The target is ribonuclease HII from Bacillales.

Target sequence: MKISEIEARLQEITNPSDPFIQALGRDERKGAQKALEKWMRKLQKEREQLEKFREMGRFEDALRSHGCRLIAGIDEAGRGPLAGPVVAAAVILPEDFYLPGLNDSKQLSEKQREAFFARIQEETLVGVGFASAEEIDRMNIYEAAKKAMLAALGHLPAAPDHLLIDAMEIPASYPQTSIVKGDAKSISIAAASVVAKVTRDRYMQEMDEKYPGYGFAIHKGYGTKKHLEALMKLGPCPIHRKSFAPIKDRPAIRR

Starting binder sequence: MKKKIKGYIFEAYEKDGKRFLSVTDPDGNKKEIDLSKFGNPDIDLDKLFEQYVKFYVFIRLPQ

Co-folded model of the target and the binder:
């Protein structure tokens, strides 16, 4: 059998116990062994990805084993930027949800985040909440994040039985579990992190059009060199967090 | 239930004893959420539809 034919057949095989795999292991040709080795590495990667996804489902599985049916993962985006809102998302996953590669939104490329966002939107129940720069200035970033999370929770179309929250507790009546680095440990929190990040990034792209010259479409309001240079030249705009350094230490020069 | 916003069509319906939410874009591409996949929860379908529409419009459509 030609090596090209072997490679084509390997694309259709998922079971390492397949008789074709056994026979291929005895083929003395270098090309046959390279094809088998490549296939085995691909299979190993797929198994590791499935295992990782199942590990991230352990919190949800444990809750379901105790009678919970509607589990909401909650996370926020945008605590660190000098401009724009903090955005929170709450996501309830269906029981058969499978999205390999879903992890901390910061580890994903922009293309991957958009693709995962589309899958999450199509397959899950989602609520989103915002707290503006003005609200952040009025109450502080920690209280604003909690407000955004409560709003996201209130926008869910179904009442959850339990909350899984990234590194925070919120004043809600539902049972809740706070998970440090929860977006890397819980598939529900990971999904929420993607929704929050994509939603906030799109908002900042719109703000780049409304308040040109700061670079919001690129840096999303974070204190990059370009952003700080624009602040020096233009002064703060209405979505800047006036309570944040270095903005609070500057005279306003933009109307 | 059915609502049309900016050329998008949103629907909530029952089919073969299952409840669905759907959105059809202006090009005719349809996406559905099968609510039975959530363990058949006690969901107020009207409330679900309103929140789904609000979320989709707010996040996906131009302001």
């Amino acid at each position: 059998m030609k090596i090209s034919e072997i490679e084509a057949r390997l694309q259709e095989i998922t079971n390492p116990s397949d008789p074709f795999i056994q026979a291929l292991g005895r083929d003395e040709r270098k090309g046959a062994q390279k094809a088998l080795e490549k296939w085995m590495r691909k299979l190993q990667k797929e198994r590791e990805q499935l295992e990782k996804f199942r590990e991230m489902g352990r919190f949800e599985d444990a809750l379901r084993s105790h009678g919970c049916r509607l589990i909401a993962g909650i996370d926020e985006a945008g605590r660190g930027p000098l401009a724009g809102p903090v955005v929170a998302a709450a996501v309830i996953l269906p029981e058969d949800f499978y999205l390999p590669g879903l992890n901390d939104s910061k580890q994903l490329s922009e293309k991957q985040r958009e693709a995962f966002f589309a899958r999450i939107q199509e397959e899950t129940l989602v609520g989103v909440g915002f707290a503006s720069a003005e609200e952040i200035d009025r109450m502080n970033i920690y209280e604003a994040a909690k407000k955004a999370m409560l709003a996201a929770l209130g926008h869910l179309p179904a009442a959850p039985d339990h909350l899984l929250i990234d590194a925070m507790e919120i004043p809600a009546s539902y049972p809740q579990t706070s998970i440090v680095k929860g977006d890397a440990k819980s598939i529900s929190i990971a999904a929420a992190s993607v929704v929050a990040k994509v939603t906030r990034d799109r908002y900042m792209q719109e703000m780049d059009e409304k308040y040109p010259g700061y670079g919001f479409a690129i840096h999303k309001g974070y204190g990059t060199k370009k952003h700080l240079e624009a602040l020096m030249k233009l002064g703060p705009c209405p979505i800047h967090r006036k309570s944040f350094a270095p903005i609070k230490d500057r005279p306003a020069i933009r109307r | 239930m059915k609502k049309k916003i900016k050329g998008y069509i949103f629907e909530a319906y029952e089919k073969d004893g299952k409840r669905f939410l759907s959105v059809t874009d202006p090009d005719g591409n349809k996406k559905e959420i099968d609510l039975s996949k959530f363990g058949n929860p006690d969901i107020d379908l009207d409330k679900l539809f309103e929140q789904y529409v609000k979320f989709y419009v707010f996040i996906r459509l131009p302001q």

All structures and binding effects described here are computed predictions, not laboratory measurements.

Trial 1, p.Phe38Ser: predicted unfavorable for binding the target. In the starting binder, which is the first template, loop residue Phe38 nestles against target Ile92, Leu93, Pro94, Thr124 and Leu125. The serine variant cannot be placed reliably, probably because a small polar side chain leaves this largely hydrophobic patch uncovered. The edit is dropped.

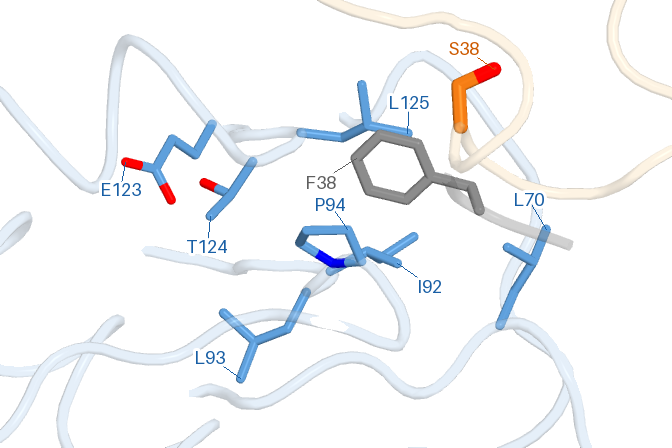
The p.Phe38Ser variant overlaid on the template's pose, with the old side chain gray, the new one orange, and target residues including Ile92, Pro94 and Leu125 blue. Each close-up shows one of several predicted models, with close polar atoms joined by dashes; the text follows the consensus of the predictions, so the two can differ.

Trial 2 pairs p.Phe38Val with p.Arg60Gln, and modelled binding moves downward from the template. No dependable complex emerges. Valine is hydrophobic but may be too short to replace the ring, and the binder's helix gives up an arginine that touches target Phe117 and hydrogen-bonds to Gln121. Either edit could be responsible, and neither is kept.

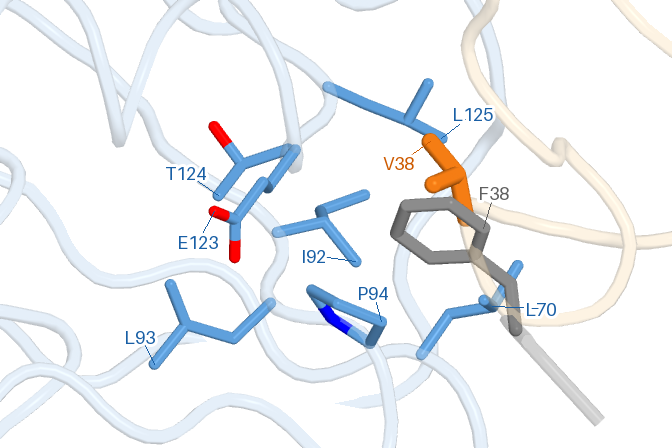
The p.Phe38Val edit overlaid on the template's pose, near target Ile92, Pro94 and Leu125.

Trial 3 introduces p.Asn40Glu and p.Leu48Ala, producing a predicted gain in binding. Binder loop position 40 only grazes target Arg69, before and after. In the helix, Ala48 keeps leucine's contact with target Pro157, while binder Ile33 and Gln51 newly reach target Leu125 and Leu156, respectively. A smaller residue may let the helix settle better, though this trial cannot separate the edits. Both enter the template.

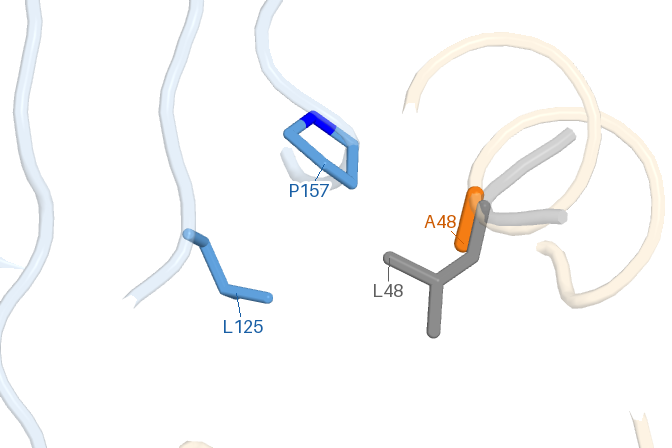
The p.Leu48Ala edit beside target Leu125 and Pro157.

In trial 4, the binder bearing p.Ala48Val is expected to stick to the target worse than the template. Binder Ala48 rests against target Pro157, whereas valine leaves the binding arrangement uncertain. Its branched side chain may crowd the proline, and it is also less suited to a helix. Alanine stays.

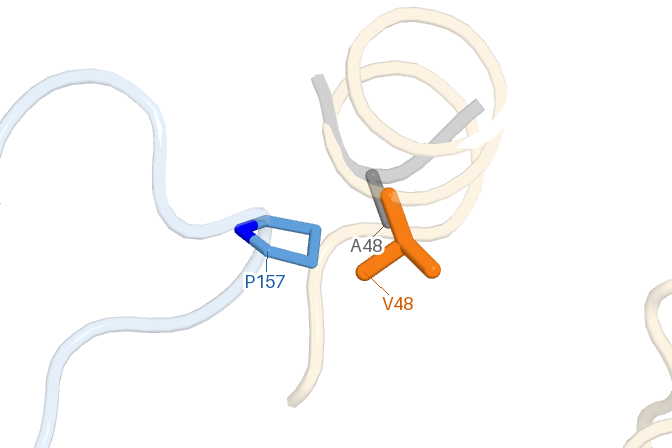
The p.Ala48Val edit beside target Pro157.

Trial 5, p.Phe55Asn: computed as favorable for binding. On the binder's helix, Phe55 lies against target Gln121, Val126 and Val128. Asparagine instead hydrogen-bonds to the backbone of target Val126 and His155, suggesting that exposed main chain here suits an amide better than a ring. Although binder Lys31 loses its salt bridge to target Glu122, the variant becomes the template.

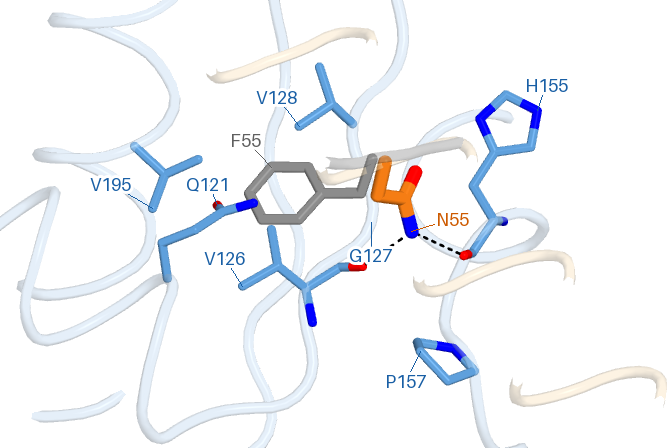
The p.Phe55Asn edit among target Gln121, Val126, Val128 and His155.

After p.Glu40Asn and p.Gln51Arg in trial 6, predicted binding moves upward. Binder position 40 trades a backbone hydrogen bond to target Arg69 for contact with Leu70. Helix residue Arg51 retains glutamine's contacts with target His155, Leu156 and Pro157 and adds a hydrogen bond to the Leu156 backbone, plausibly through its longer reach. Binder Lys31 also regains its salt bridge, and Asn55 bonds to the backbone of target Val128. Both edits carry forward, their separate contributions unresolved.

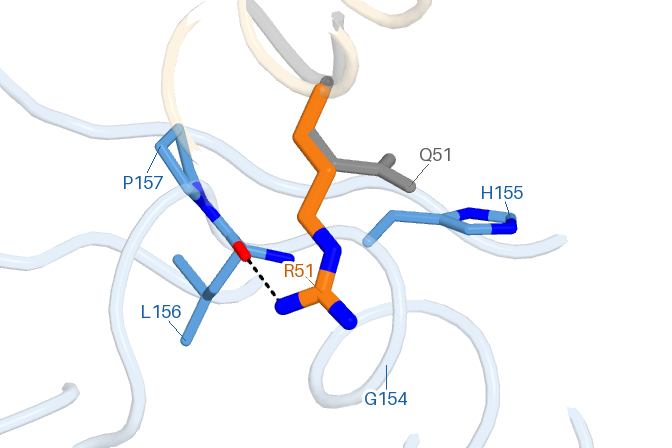
The p.Gln51Arg edit alongside target Gly154, His155, Leu156 and Pro157.

Introduced together in trial 7, p.Ala48Leu and p.Gln63Arg produce a loss in modelled binding. Binder Leu48 still meets target Pro157, but terminal Arg63 finds no lasting partner where glutamine brushes target Glu206. The binder shifts, gaining contacts around target His155, Pro157 and Ala158 while its Ile33, Asn40 and Ile43 part from target Glu122, Leu70 and Ala158, respectively. Leucine's bulk may drive the shift, though the pairing leaves that open. The template stands.

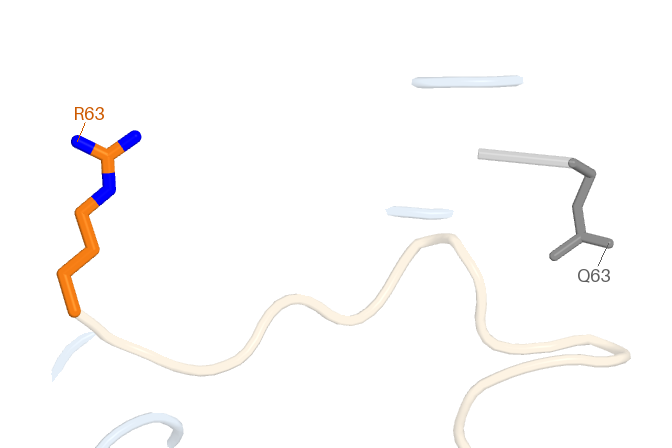
The p.Gln63Arg edit, with the template overlaid on the new pose and no target residue near enough to draw.

Trial 8's binder, bearing p.Phe38Gly and p.Ile59Glu, is predicted to hold the target far worse than the template. It has no trustworthy placement. Glycine removes the ring covering the target patch around Ile92 and Leu125, and glutamate puts a charge where helix residue Ile59 meets target Phe117 and Val128. Both plausibly cost hydrophobic contact, and both are discarded.

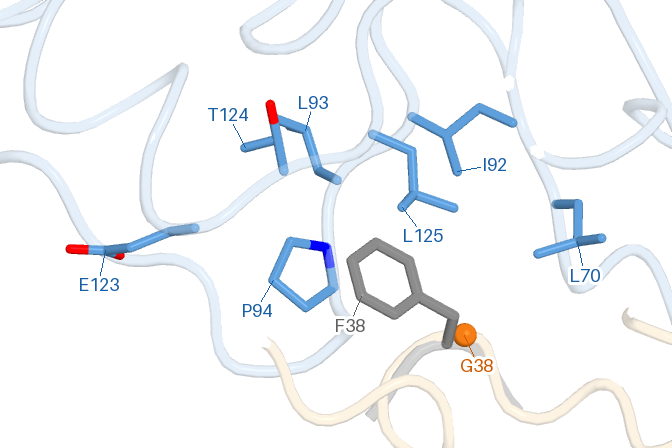
The p.Phe38Gly edit overlaid on the template's pose, facing target Ile92, Leu93 and Leu125.

Trial 9, p.Arg60Asn: favorable for predicted binding. Binder Arg60, in the helix, touches target Gln121 but sits near the similarly positive Arg202. Neutral asparagine hydrogen-bonds to both, so the gain likely comes from replacing repulsion with polar pairing. Binder Ile33 loses contact with target Glu122, and binder Gly39 its backbone bond to target Arg69, yet the edit joins the template.

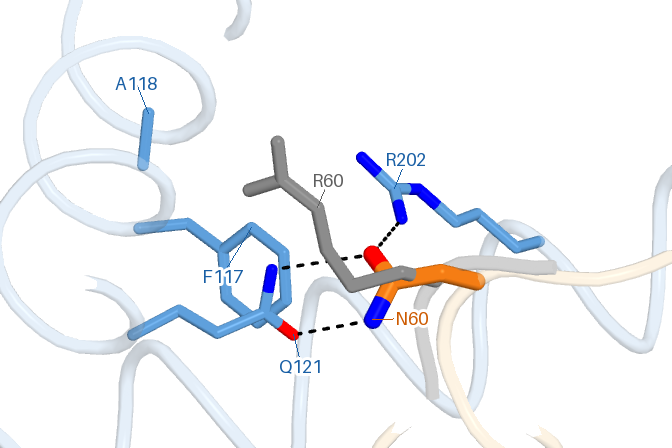
The p.Arg60Asn edit near target Phe117, Gln121 and Arg202.

With p.Ile43Val and p.Ala48Gly in trial 10, computed binding moves downward. Binder loop position 43 keeps its contact with target Ala158, and binder Gly39 recovers its bond to target Arg69, but Gly48 scarcely reaches target Pro157. Losing alanine's methyl may weaken both that contact and the helix, although the valine could also contribute. Neither edit is retained.

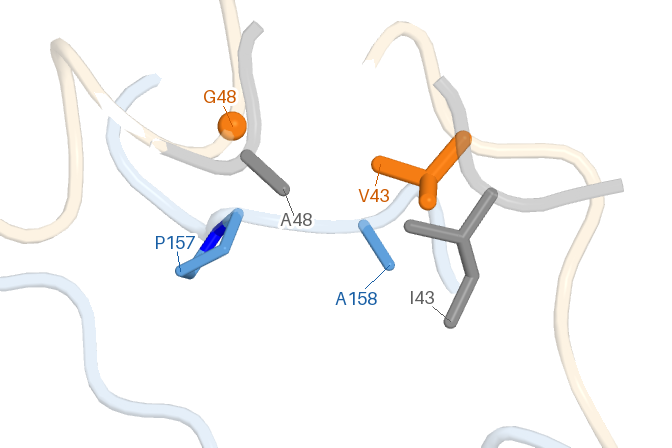
The p.Ile43Val and p.Ala48Gly edits beside target Pro157 and Ala158.

Trial 11 brings p.Tyr52Gln and p.Ile59Trp into the template, producing a predicted loss in binding. Helix position 52 loses its faint touch on target Pro157. Binder Trp59 keeps target Phe117 and Val128, extends to Gln121, Val126 and Val195, and hydrogen-bonds to Thr199 and, through its own backbone, Arg202. However, binder Asn55 loses contact with target Gly127 and its bonds to Val128 and His155. The large ring may gain its contacts at Asn55's expense. The pair is set aside.

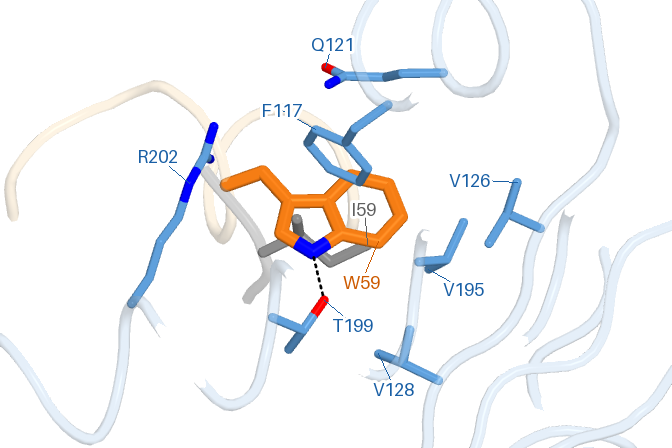
The p.Ile59Trp edit among target Phe117, Val128, Val195, Thr199 and Arg202.

In trial 12, the binder bearing p.Ala48Leu alone is expected to stick far worse than the template. Leucine still contacts target Pro157, and binder Ile33 regains target Glu122, but binder Arg51 comes away from target His155. These modest changes hardly explain so large a drop, though crowding at position 48 would fit both the leucine and valine results. Alanine remains.

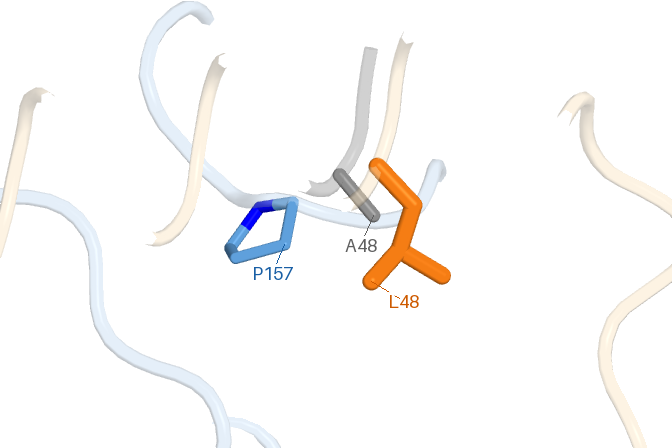
The p.Ala48Leu edit next to target Pro157.

Trial 13, p.Lys37Arg: essentially no predicted effect on binding. In this binder loop, either residue forms a main-chain hydrogen bond with target Glu95 and a salt bridge with Asp96. Arginine adds contact with target Pro94 and a salt bridge to Glu123, which perhaps bring little because water competes for surface charges. The template keeps lysine.

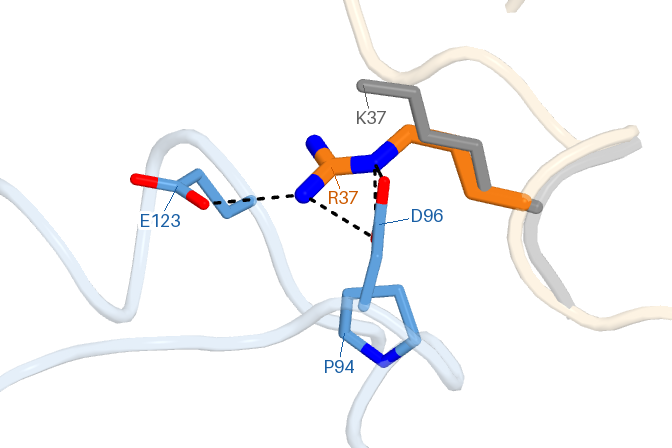
The p.Lys37Arg edit near target Pro94, Asp96 and Glu123.

After p.Lys37Ile and p.Phe58His in trial 14, modelled binding moves sharply downward. Binder Ile37 touches target Pro94 but forfeits the bond to Glu95 and the salt bridge to Asp96. On the helix, the smaller, more polar His58 keeps target Phe130 but loses Val128. Either loss may matter, and the template is unchanged.

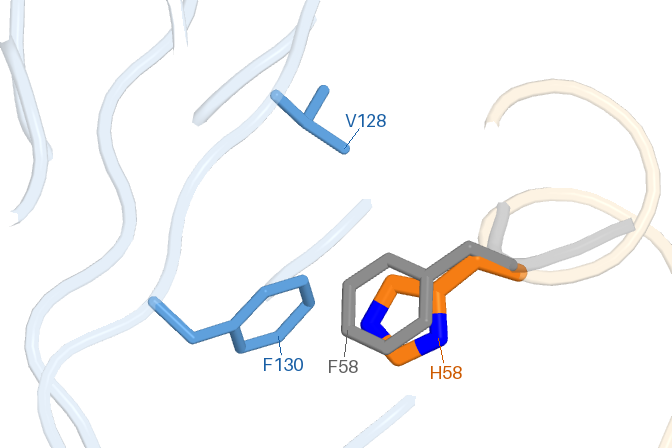
The p.Phe58His edit beside target Val128 and Phe130.

Introduced in trial 15, p.Asn55Asp and p.Pro62Phe produce a large loss in predicted binding. Binder Asp55 retains target Gly127 and the Val128 backbone bond but loses the bonds to Val126 and His155, probably because aspartate lacks asparagine's hydrogen-bond donor. In the binder's tail, Phe62 leans on target Tyr203 and Glu206, whereas proline only skims Glu206. The effects cannot be separated, and both edits are dropped.

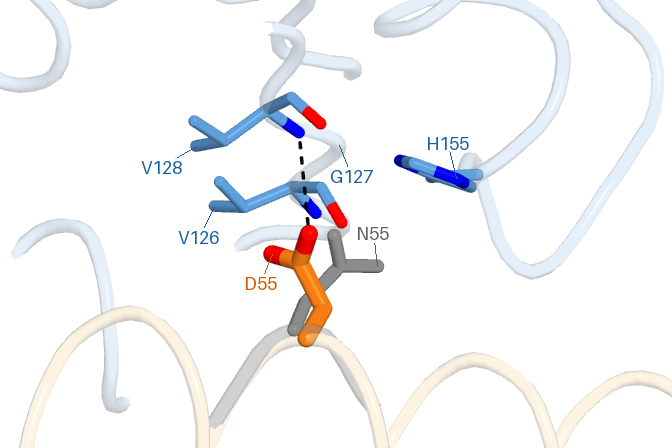
The p.Asn55Asp edit among target Val126, Gly127, Val128 and His155.

The best design is the template from trial 9, predicted to bind far better than the start. It carries p.Leu48Ala, p.Gln51Arg, p.Phe55Asn and p.Arg60Asn.

Final binder sequence: MKKKIKGYIFEAYEKDGKRFLSVTDPDGNKKEIDLSKFGNPDIDLDKAFERYVKNYVFINLPQ

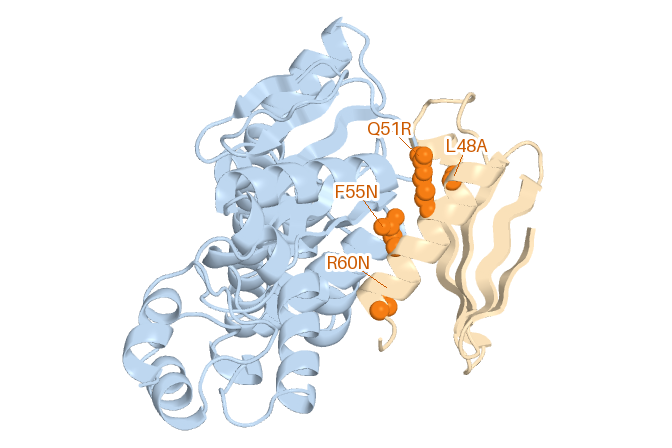
The whole final complex, with the target pale blue, the binder pale orange, and side chains that differ from the start as orange spheres.

Against this target, the predictions favor a large hydrophobic residue at binder position 38, covering the target patch around Ile92 and Leu125, and a small alanine at 48 against target Pro157. They favor asparagine at 55, bonding to the backbone of target Val126, Val128 and His155, and at 60, pairing with target Gln121 and Arg202. Lysine and arginine serve about equally at 37, opposite target Asp96. Binder Arg51 along the target's His155 to Pro157 loop, and hydrophobic Phe58 and Ile59 around target Val128, have support only from paired edits. The predictions disfavor shrinking binder Phe38, enlarging Ala48 or placing positive charge beside target Arg202 and, less certainly, glycine at 48, acidic residues at 55 or 59, and tryptophan at 59.